Side-chain requirements of a helical minibinder for copper resistance protein C

A protein surface rich in lysine poses a double chemical problem. Each lysine ends in a positive charge that is well solvated by water, yet that charge sits on a flexible hydrocarbon stem that can be buried like any nonpolar group. A binder has to accommodate both. The site considered here, on copper resistance protein C from Alteromonadales, spreads such residues across strands and loops, and the binder is a helical protein of 68 residues. All structures and binding effects described below are model predictions, and experiments might show something different.

Target sequence: MKTLIKFLTVISIAFSSAAFAHVHLEKSVPADNAMLMKAPEKLALAFSKEVRVVKITLKNKNGEKIKFGFKPTKEASTEFTWKLPKLTPANYVVDVTFLGKDGHKMKKSFGFMVH

Starting binder sequence: SNDEDYPMDVFDSLFNLLMQNATTPAQRALVLEYREKIKRAMKRGASSEEVIEIFEKFLDEFQAAAQQ

Folding the sequences together gives this model.
Amino acid sequence: MKTLIKFLTVISIAFSSAAFAHVHLEKSVPADNAMLMKAPEKLALAFSKEVRVVKITLKNKNGEKIKFGFKPTKEASTEFTWKLPKLTPANYVVDVTFLGKDGHKMKKSFGFMVH
Amino acid sequence: SNDEDYPMDVFDSLFNLLMQNATTPAQRALVLEYREKIKRAMKRGASSEEVIEIFEKFLDEFQAAAQQ
């Protein structure tokens, strides 16, 4: 009984360090699940903290990759914008790989539709 | 923008960041190995997509090596 209580106390202390800063994608243009009547002219991302974006893939649901001149970002920033080529009507998925200031890798995905 | 650097300049910056944050000898070795791999791929004329894929593989291995 007492040994189990001491063991649980040690575990509780270890769990109290779970508070750490998270980097989140706060906003995208197009917005996640957006239903667009016109093809978007740009892809824009806003993060809660500074990141470096190292990869973005834009695919339609058939798996075709759409090139848009992406290059990994040299400088950390909270906001990024790229011009898009003319997108045809389809469902699209955007996959983003980004690094925090400490080099921690994170991924986010979102989708939108062009009518 | 016209301020975009050549891909190698960007990858040099990223490898410097990861070296500064490496905590194990395995992680430091991976930085050196993949920095050379990307240099060679660019000299061979590899596409930016190929180079990014190599860097993404590096990131996965780097993260795994932190557990050593």
């Amino acid at each position: 009984m007492k040994t189990l209580i001491k063991f649980l106390t040690v575990i509780s202390i270890a769990f109290s360090s779970a508070a750490f800063a998270h980097v989140h994608l706060e906003k995208s243009v197009p917005a996640d699940n957006a239903m667009l009547m016109k093809a978007p002219e740009k892809l824009a991302l806003a993060f809660s903290k500074e990141v470096r974006v190292v990869k973005i893939t834009l695919k339609n649901k058939n798996g075709e990759k759409i090139k848009f001149g992406f290059k990994p970002t040299k400088e950390a920033s909270t906001e990024f914008t790229w011009k898009l080529p003319k997108l045809t009507p389809a469902n699209y998925v955007v996959d983003v790989t980004f690094l925090g200031k400490d080099g921690h890798k994170m991924k986010k995905s979102f989708g939108f539709m062009v009518h | 923008s016209n301020d975009e650097d050549y891909p190698m300049d960007v990858f040099d910056s990223l490898f410097n960041l990861l070296m500064q944050n490496a905590t194990t000898p395995a992680q430091r070795a991976l930085v050196l190995e993949y920095r050379e791999k990307i240099k060679r791929a660019m000299k061979r004329g590899a596409s930016s997509e190929e180079v990014i894929e190599i860097f993404e593989k590096f990131l996965d291995e780097f993260q795994a090596a932190a557990q050593q």

The starting binder meets the target with its first and third helices. On helix 1, V10 and F11 rest against target P72, with V10 also reaching K74. Binder L14 lies against target R52 and V54, L17 against R52 and G103, and L18 against G103, while N21 hydrogen-bonds to the backbone of target D102. On helix 3, I52 sits among target K55, F70 and P72, and L59 meets L99 and K105. Binder E56 forms salt bridges with target K55 and K107 and a hydrogen bond with T97, and D60 pairs with K105. Every substitution is in the binder, and each round is made from, and compared with, the best design so far.

In round 1, E4Q/L14G/N21T/E49I is computed to be strongly unfavorable. The variant cannot be placed on the target reliably, so only its former contacts can be discussed. Glycine removes the L14 side chain that covered target R52 and V54, and it also tends to destabilize helices. Threonine is shorter than N21 and may not reach the backbone of target D102. These are likelier causes than the changes at binder E4 and E49, which had little or no contact, but the effects cannot be separated.

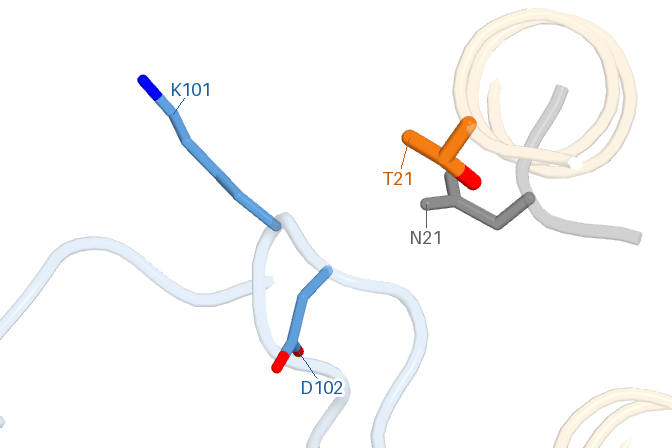
The N21T substitution is shown near target K101 and D102, with the old side chain in gray, the new one in orange and target residues in blue. Throughout, dashed lines are the polar contacts of just the one model drawn; the description keeps to bonds found in a majority of the models.

Round 2 introduces E4L/P7E/V10Q/I52W, and the expected result is a much weaker binder. Again, no dependable binding arrangement emerges. Binder E4 and P7 had no lasting contact, but V10 and I52 both rested on target P72. Glutamine brings a polar amide to that nonpolar ring, and tryptophan may be too large for the space isoleucine occupied. Either could disturb the fit.

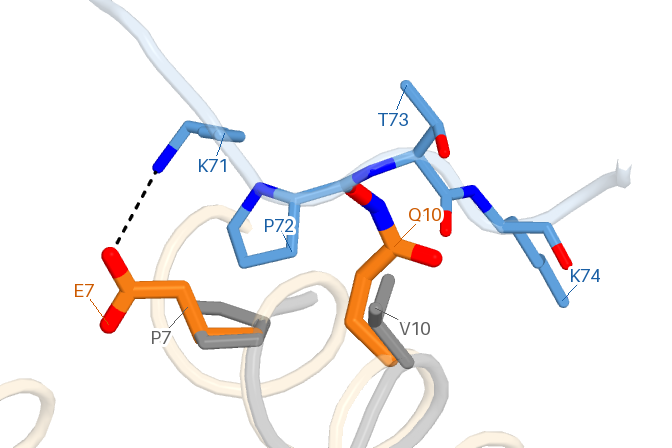
V10Q and P7E are shown with target K71, P72, T73 and K74.

Round 3 tests E4P, which is computed to be about neutral. Neither residue engages the target steadily. Proline is often tolerated near the beginning of a helix, where its missing backbone NH costs little. The starting design is retained.

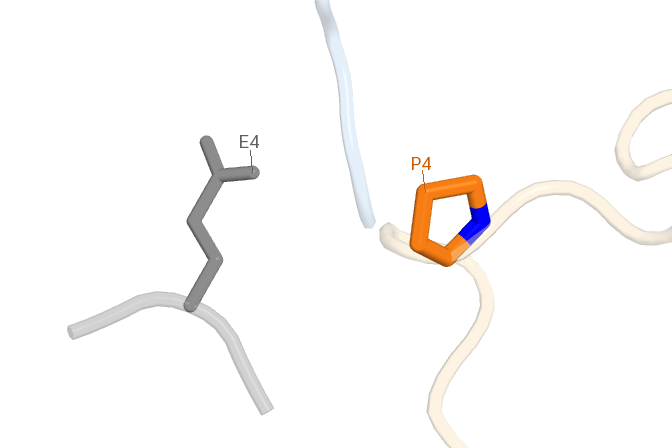
E4P is shown with the old binder laid onto the new pose, and no target residue is close enough to be drawn.

With E4D/D5E/L14M/E53R in round 4, predicted binding is essentially unchanged. Methionine at binder position 14 preserves the contacts with target R52 and V54 and extends to P72 and L99, but binder I52 loses target F70. The exchanged acids at positions 4 and 5 remain marginal, and R53 gives up a faint contact with target K65. A flexible nonpolar residue thus seems acceptable at position 14, although its wider reach brings no net gain in this combination, and the set is not kept.

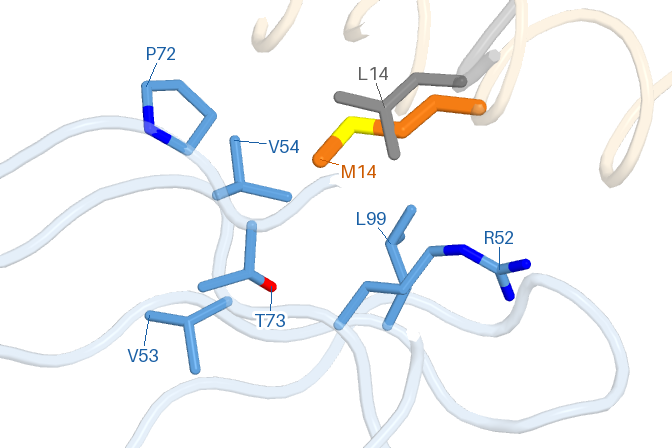
L14M is shown among target R52, V53, V54, P72, T73 and L99.

In round 5, I52M is expected to give a weaker binder. Isoleucine fitted against target K55, F70 and P72, whereas methionine only grazes V54, K55 and P72. Binder F11 also loses its contact with target P72. Since both residues are nonpolar and similar in size, shape is the probable difference: the compact, branched isoleucine may fill this spot and steady its neighbors better than a flexible straight chain.

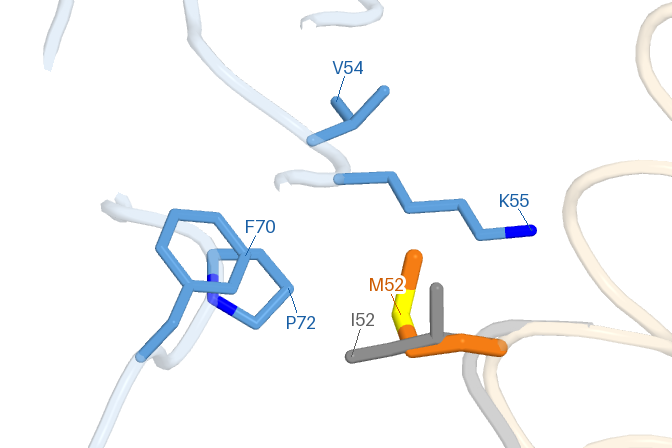
I52M is shown beside target V54, K55, F70 and P72.

Round 6 makes the substitution N21G, computed to be highly unfavorable. The hydrogen bond to the backbone of target D102 disappears, and glycine is left just brushing that residue. Farther away, binder F11 loses target P72 and binder I52 loses F70. This suggests that the asparagine helps position the whole binder, though the added backbone flexibility of glycine may also contribute.

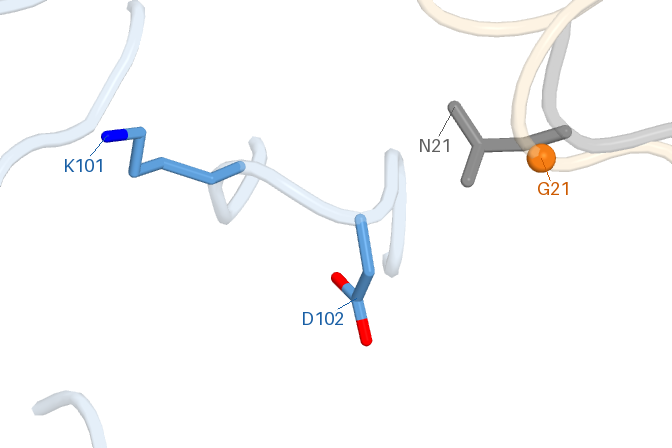
N21G is shown next to target K101 and D102.

For V10M/N21R/I52T/D60E in round 7, the prediction is a far weaker binder. Its position on the target is too uncertain to assign contacts. All the replaced residues belonged to the interface. Threonine keeps the branching of I52 but is smaller and more polar, and arginine replaces the short amide of N21 with a long cation. The longer M10 and E60 could also alter the contacts with target P72 and K105, respectively. No single cause can be identified.

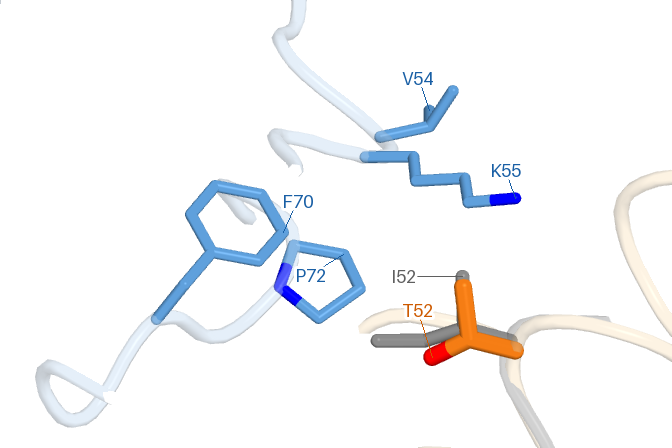
I52T is shown with target V54, K55, F70 and P72, the variant being laid onto the earlier design's pose.

In round 8, Y6E is computed to be favorable. Neither tyrosine nor glutamate holds a steady contact with the target, so direct contacts do not explain the gain. An additional negative charge may be attracted to the basic site from a distance, and acidic residues also tend to stabilize the N-terminal end of a helix. This variant becomes the best design so far.

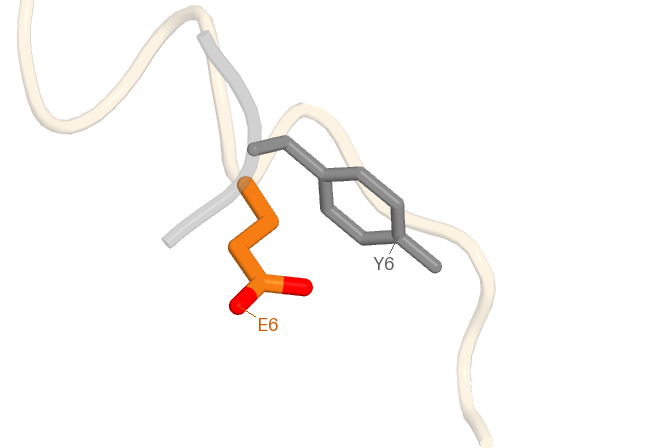
Y6E is shown with no target residue near enough to be drawn.

Round 9 adds D5E/S13A/E49D/E53D and is expected to yield a stronger binder. Binder E53 had only skimmed target K55 and K65, but the shorter D53 forms a salt bridge with K55. At position 13, a hydrogen bond from serine to the backbone of target K74 gives way to nonpolar contact between that lysine and alanine, a good helix former. Binder E5 comes lightly against target K74, and D49 stays at the fringe of K67. The new ion pair is a plausible contributor, but the gain belongs to the set, all of which is carried forward.

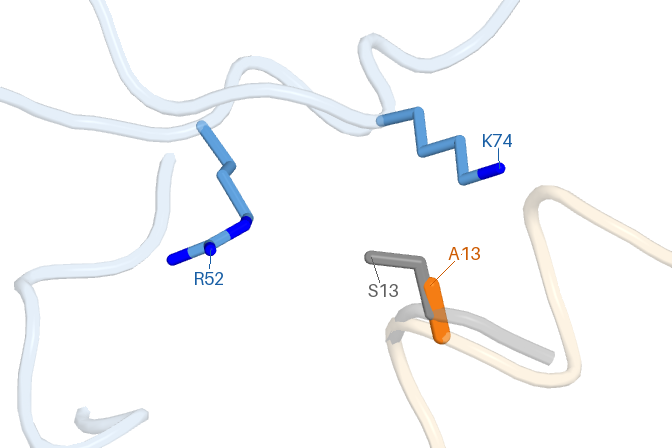
S13A is shown with target R52 and K74.

Round 10 applies N21G to this updated design, where it is computed to be unfavorable. Both the backbone hydrogen bond and the close contact with target D102 are lost. The penalty is smaller than in round 6, and no other contacts are lost, perhaps because the rest of the interface is now better secured.

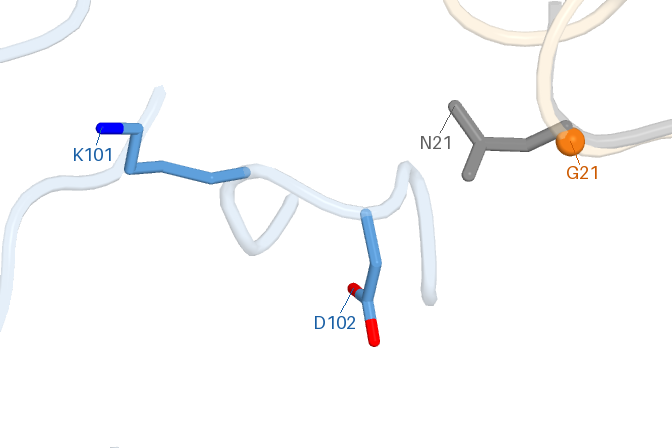
N21G is shown alongside target K101 and D102.

In round 11, a weaker binder is expected from L17H. Leucine lay against target R52 and G103. Histidine still touches R52, hydrogen-bonds to it, and also meets K101 and bonds to its backbone. However, it no longer covers G103, binder L14 loses target V54, and binder E56 no longer lies snugly along target K55. The new hydrogen bonds may fail to repay the cost of removing water from a polar ring and loosening the surrounding fit.

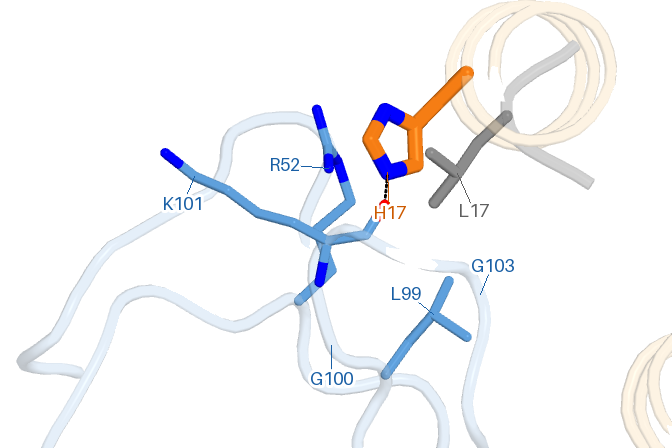
L17H is shown among target R52, L99, G100, K101 and G103.

Round 12 combines N2D/N21G/M42I/K57E, which is computed to be unfavorable. Binder positions 2, 42 and 57 have no persistent target contact before or after, while G21 again gives up target D102. The result resembles that of N21G alone in round 10, so that substitution is sufficient to account for it. The extra negative charge at positions 2 and 57 does not make up the loss.

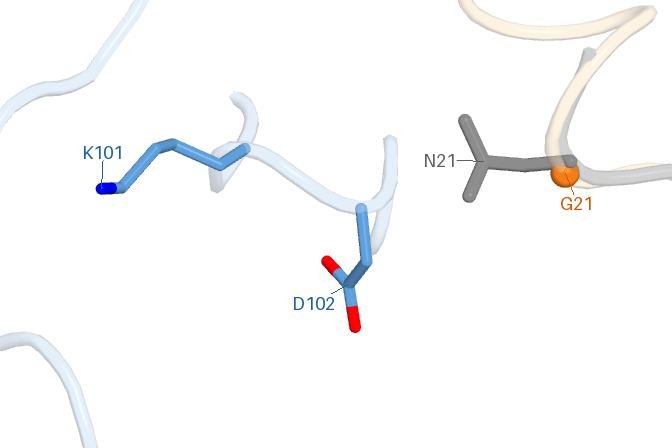
N21G is shown with target K101 and D102.

In round 13, V10I/A22K/K43R is expected to weaken binding. Binder I10 keeps the contact with target P72 but loses the one valine made with K74. Binder L14 also parts from target V54, and N21 sits less closely against D102. Neither K22 nor R43 engages the target steadily, although K22 adds a positive charge beside N21 and might unsettle that end of the helix. Which substitution is responsible remains unresolved.

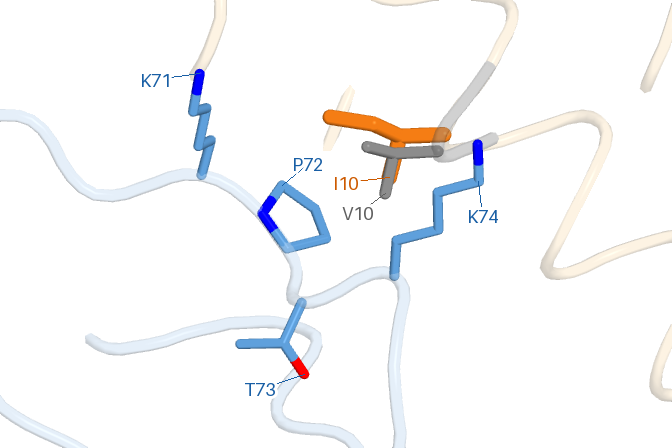
V10I is shown with target K71, P72, T73 and K74.

The round 14 set, E5W/F11M/D53E/Q63E, is computed to be unfavorable. Binder E63 turns a slight contact with target K105 into a salt bridge, but M11 lacks the contact of phenylalanine with target P72, and E53 lacks the salt bridge of aspartate with K55. Binder W5 finds no steady partner, and E56 loses its hydrogen bond to target T97. Together with round 9, this suggests that side-chain length matters at position 53 even when charge is unchanged.

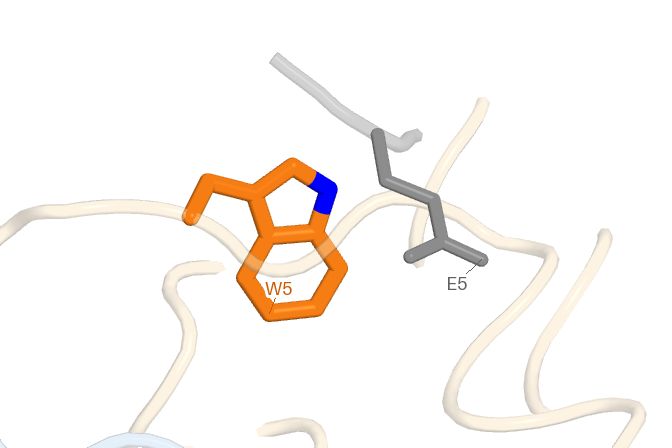
E5W is shown with the old binder laid onto the new pose, and no target residue is within drawing range.

Round 15 introduces L17F/I52L/D53N/D60Y, and a much weaker binder is expected. No trustworthy complex is obtained. D53N and D60Y remove the charges that paired with target K55 and K105. Meanwhile, I52L moves the branch point of the side chain beside target F70 and P72, and L17F adds bulk next to R52 and G103. Lost charge pairing and poorer fit are both plausible causes.

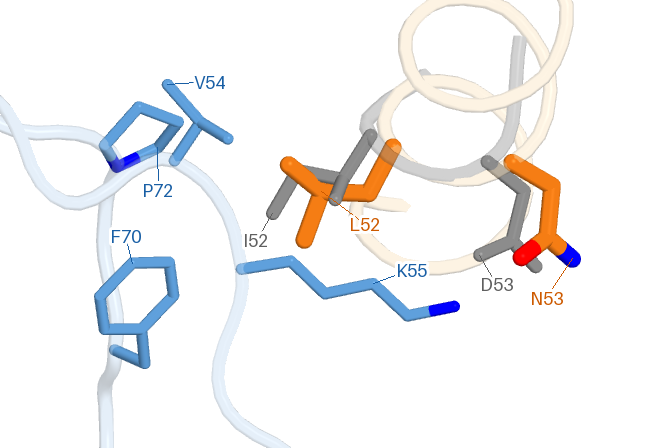
I52L and D53N are shown with target V54, K55, F70 and P72, the variant being laid onto the earlier design's pose.

In round 16, P7L/V10I/V31A is computed to be favorable. Binder L7 lightly touches target P72, where proline had no steady contact, and I10 keeps both P72 and K74. Position 31, on helix 2, remains out of contact. Elsewhere, binder E6 and D9 gain salt bridges with target K71 and K74, respectively. Replacing proline may let the start of helix 1 adjust and present these acids, although no variant isolates that effect. V10I also appeared in round 13, so its value depends on context or is outweighed by its companions. The set is kept.

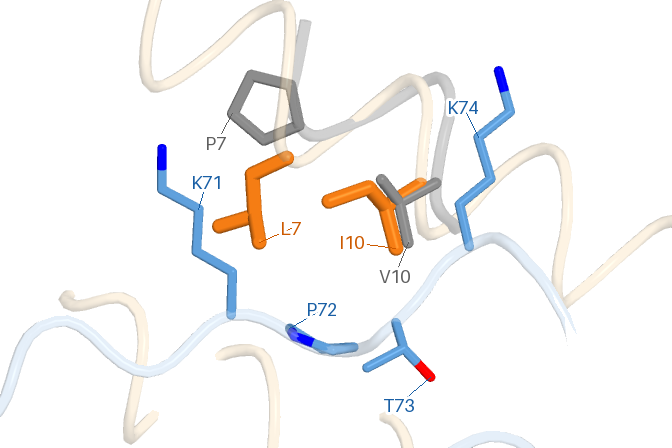
V10I and P7L are shown with target K71, P72, T73 and K74.

The round 16 design is the best overall and is expected to be a much stronger binder than the starting design, with a confidently modelled interface. It carries D5E/Y6E/P7L/V10I/S13A/V31A/E49D/E53D.

Final binder sequence: SNDEEELMDIFDALFNLLMQNATTPAQRALALEYREKIKRAMKRGASSDEVIDIFEKFLDEFQAAAQQ

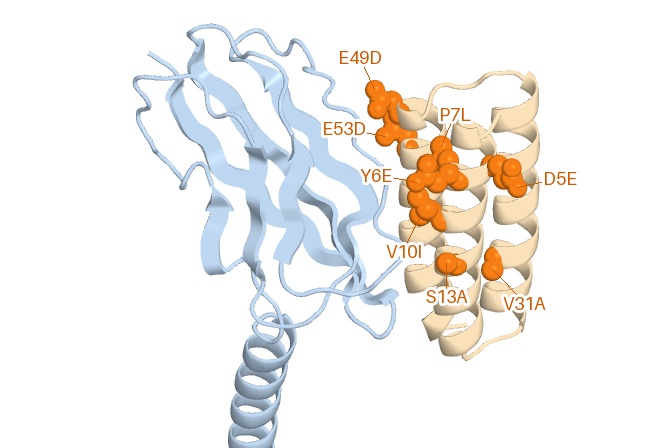
The final complex is shown with the target in pale blue, the binder in pale orange and the side chains that differ from the start as orange spheres.

For this target, the predictions favor a closely fitted nonpolar center bordered by acids. Around target P72, they favor a branched residue at binder position 10, phenylalanine at 11 and, most clearly, isoleucine at 52. Binder L14 and L17 cover target R52, with methionine apparently tolerated at 14. Binder A13 meets target K74, L18 meets G103, F55 meets V54, and L59 meets L99 and K105. Asparagine is preferred at binder position 21, beside target D102, although the final model shows close contact there without the earlier hydrogen bond.

At the border, the favored design pairs binder D3 and E6 with target K71, D9 with K74, D53 with K55, E56 with K55 and K107, and D60 with K105. Binder E56 and Q63 also hydrogen-bond to target T97 and H104, respectively. Several of these contacts are never tested individually. The predictions argue against glycine at 21, histidine at 17 and methionine at 52, and more tentatively against removing the side chain at 14 or the acids at 53 and 60. They give little support to gaining a hydrogen bond or salt bridge at the expense of the existing nonpolar fit.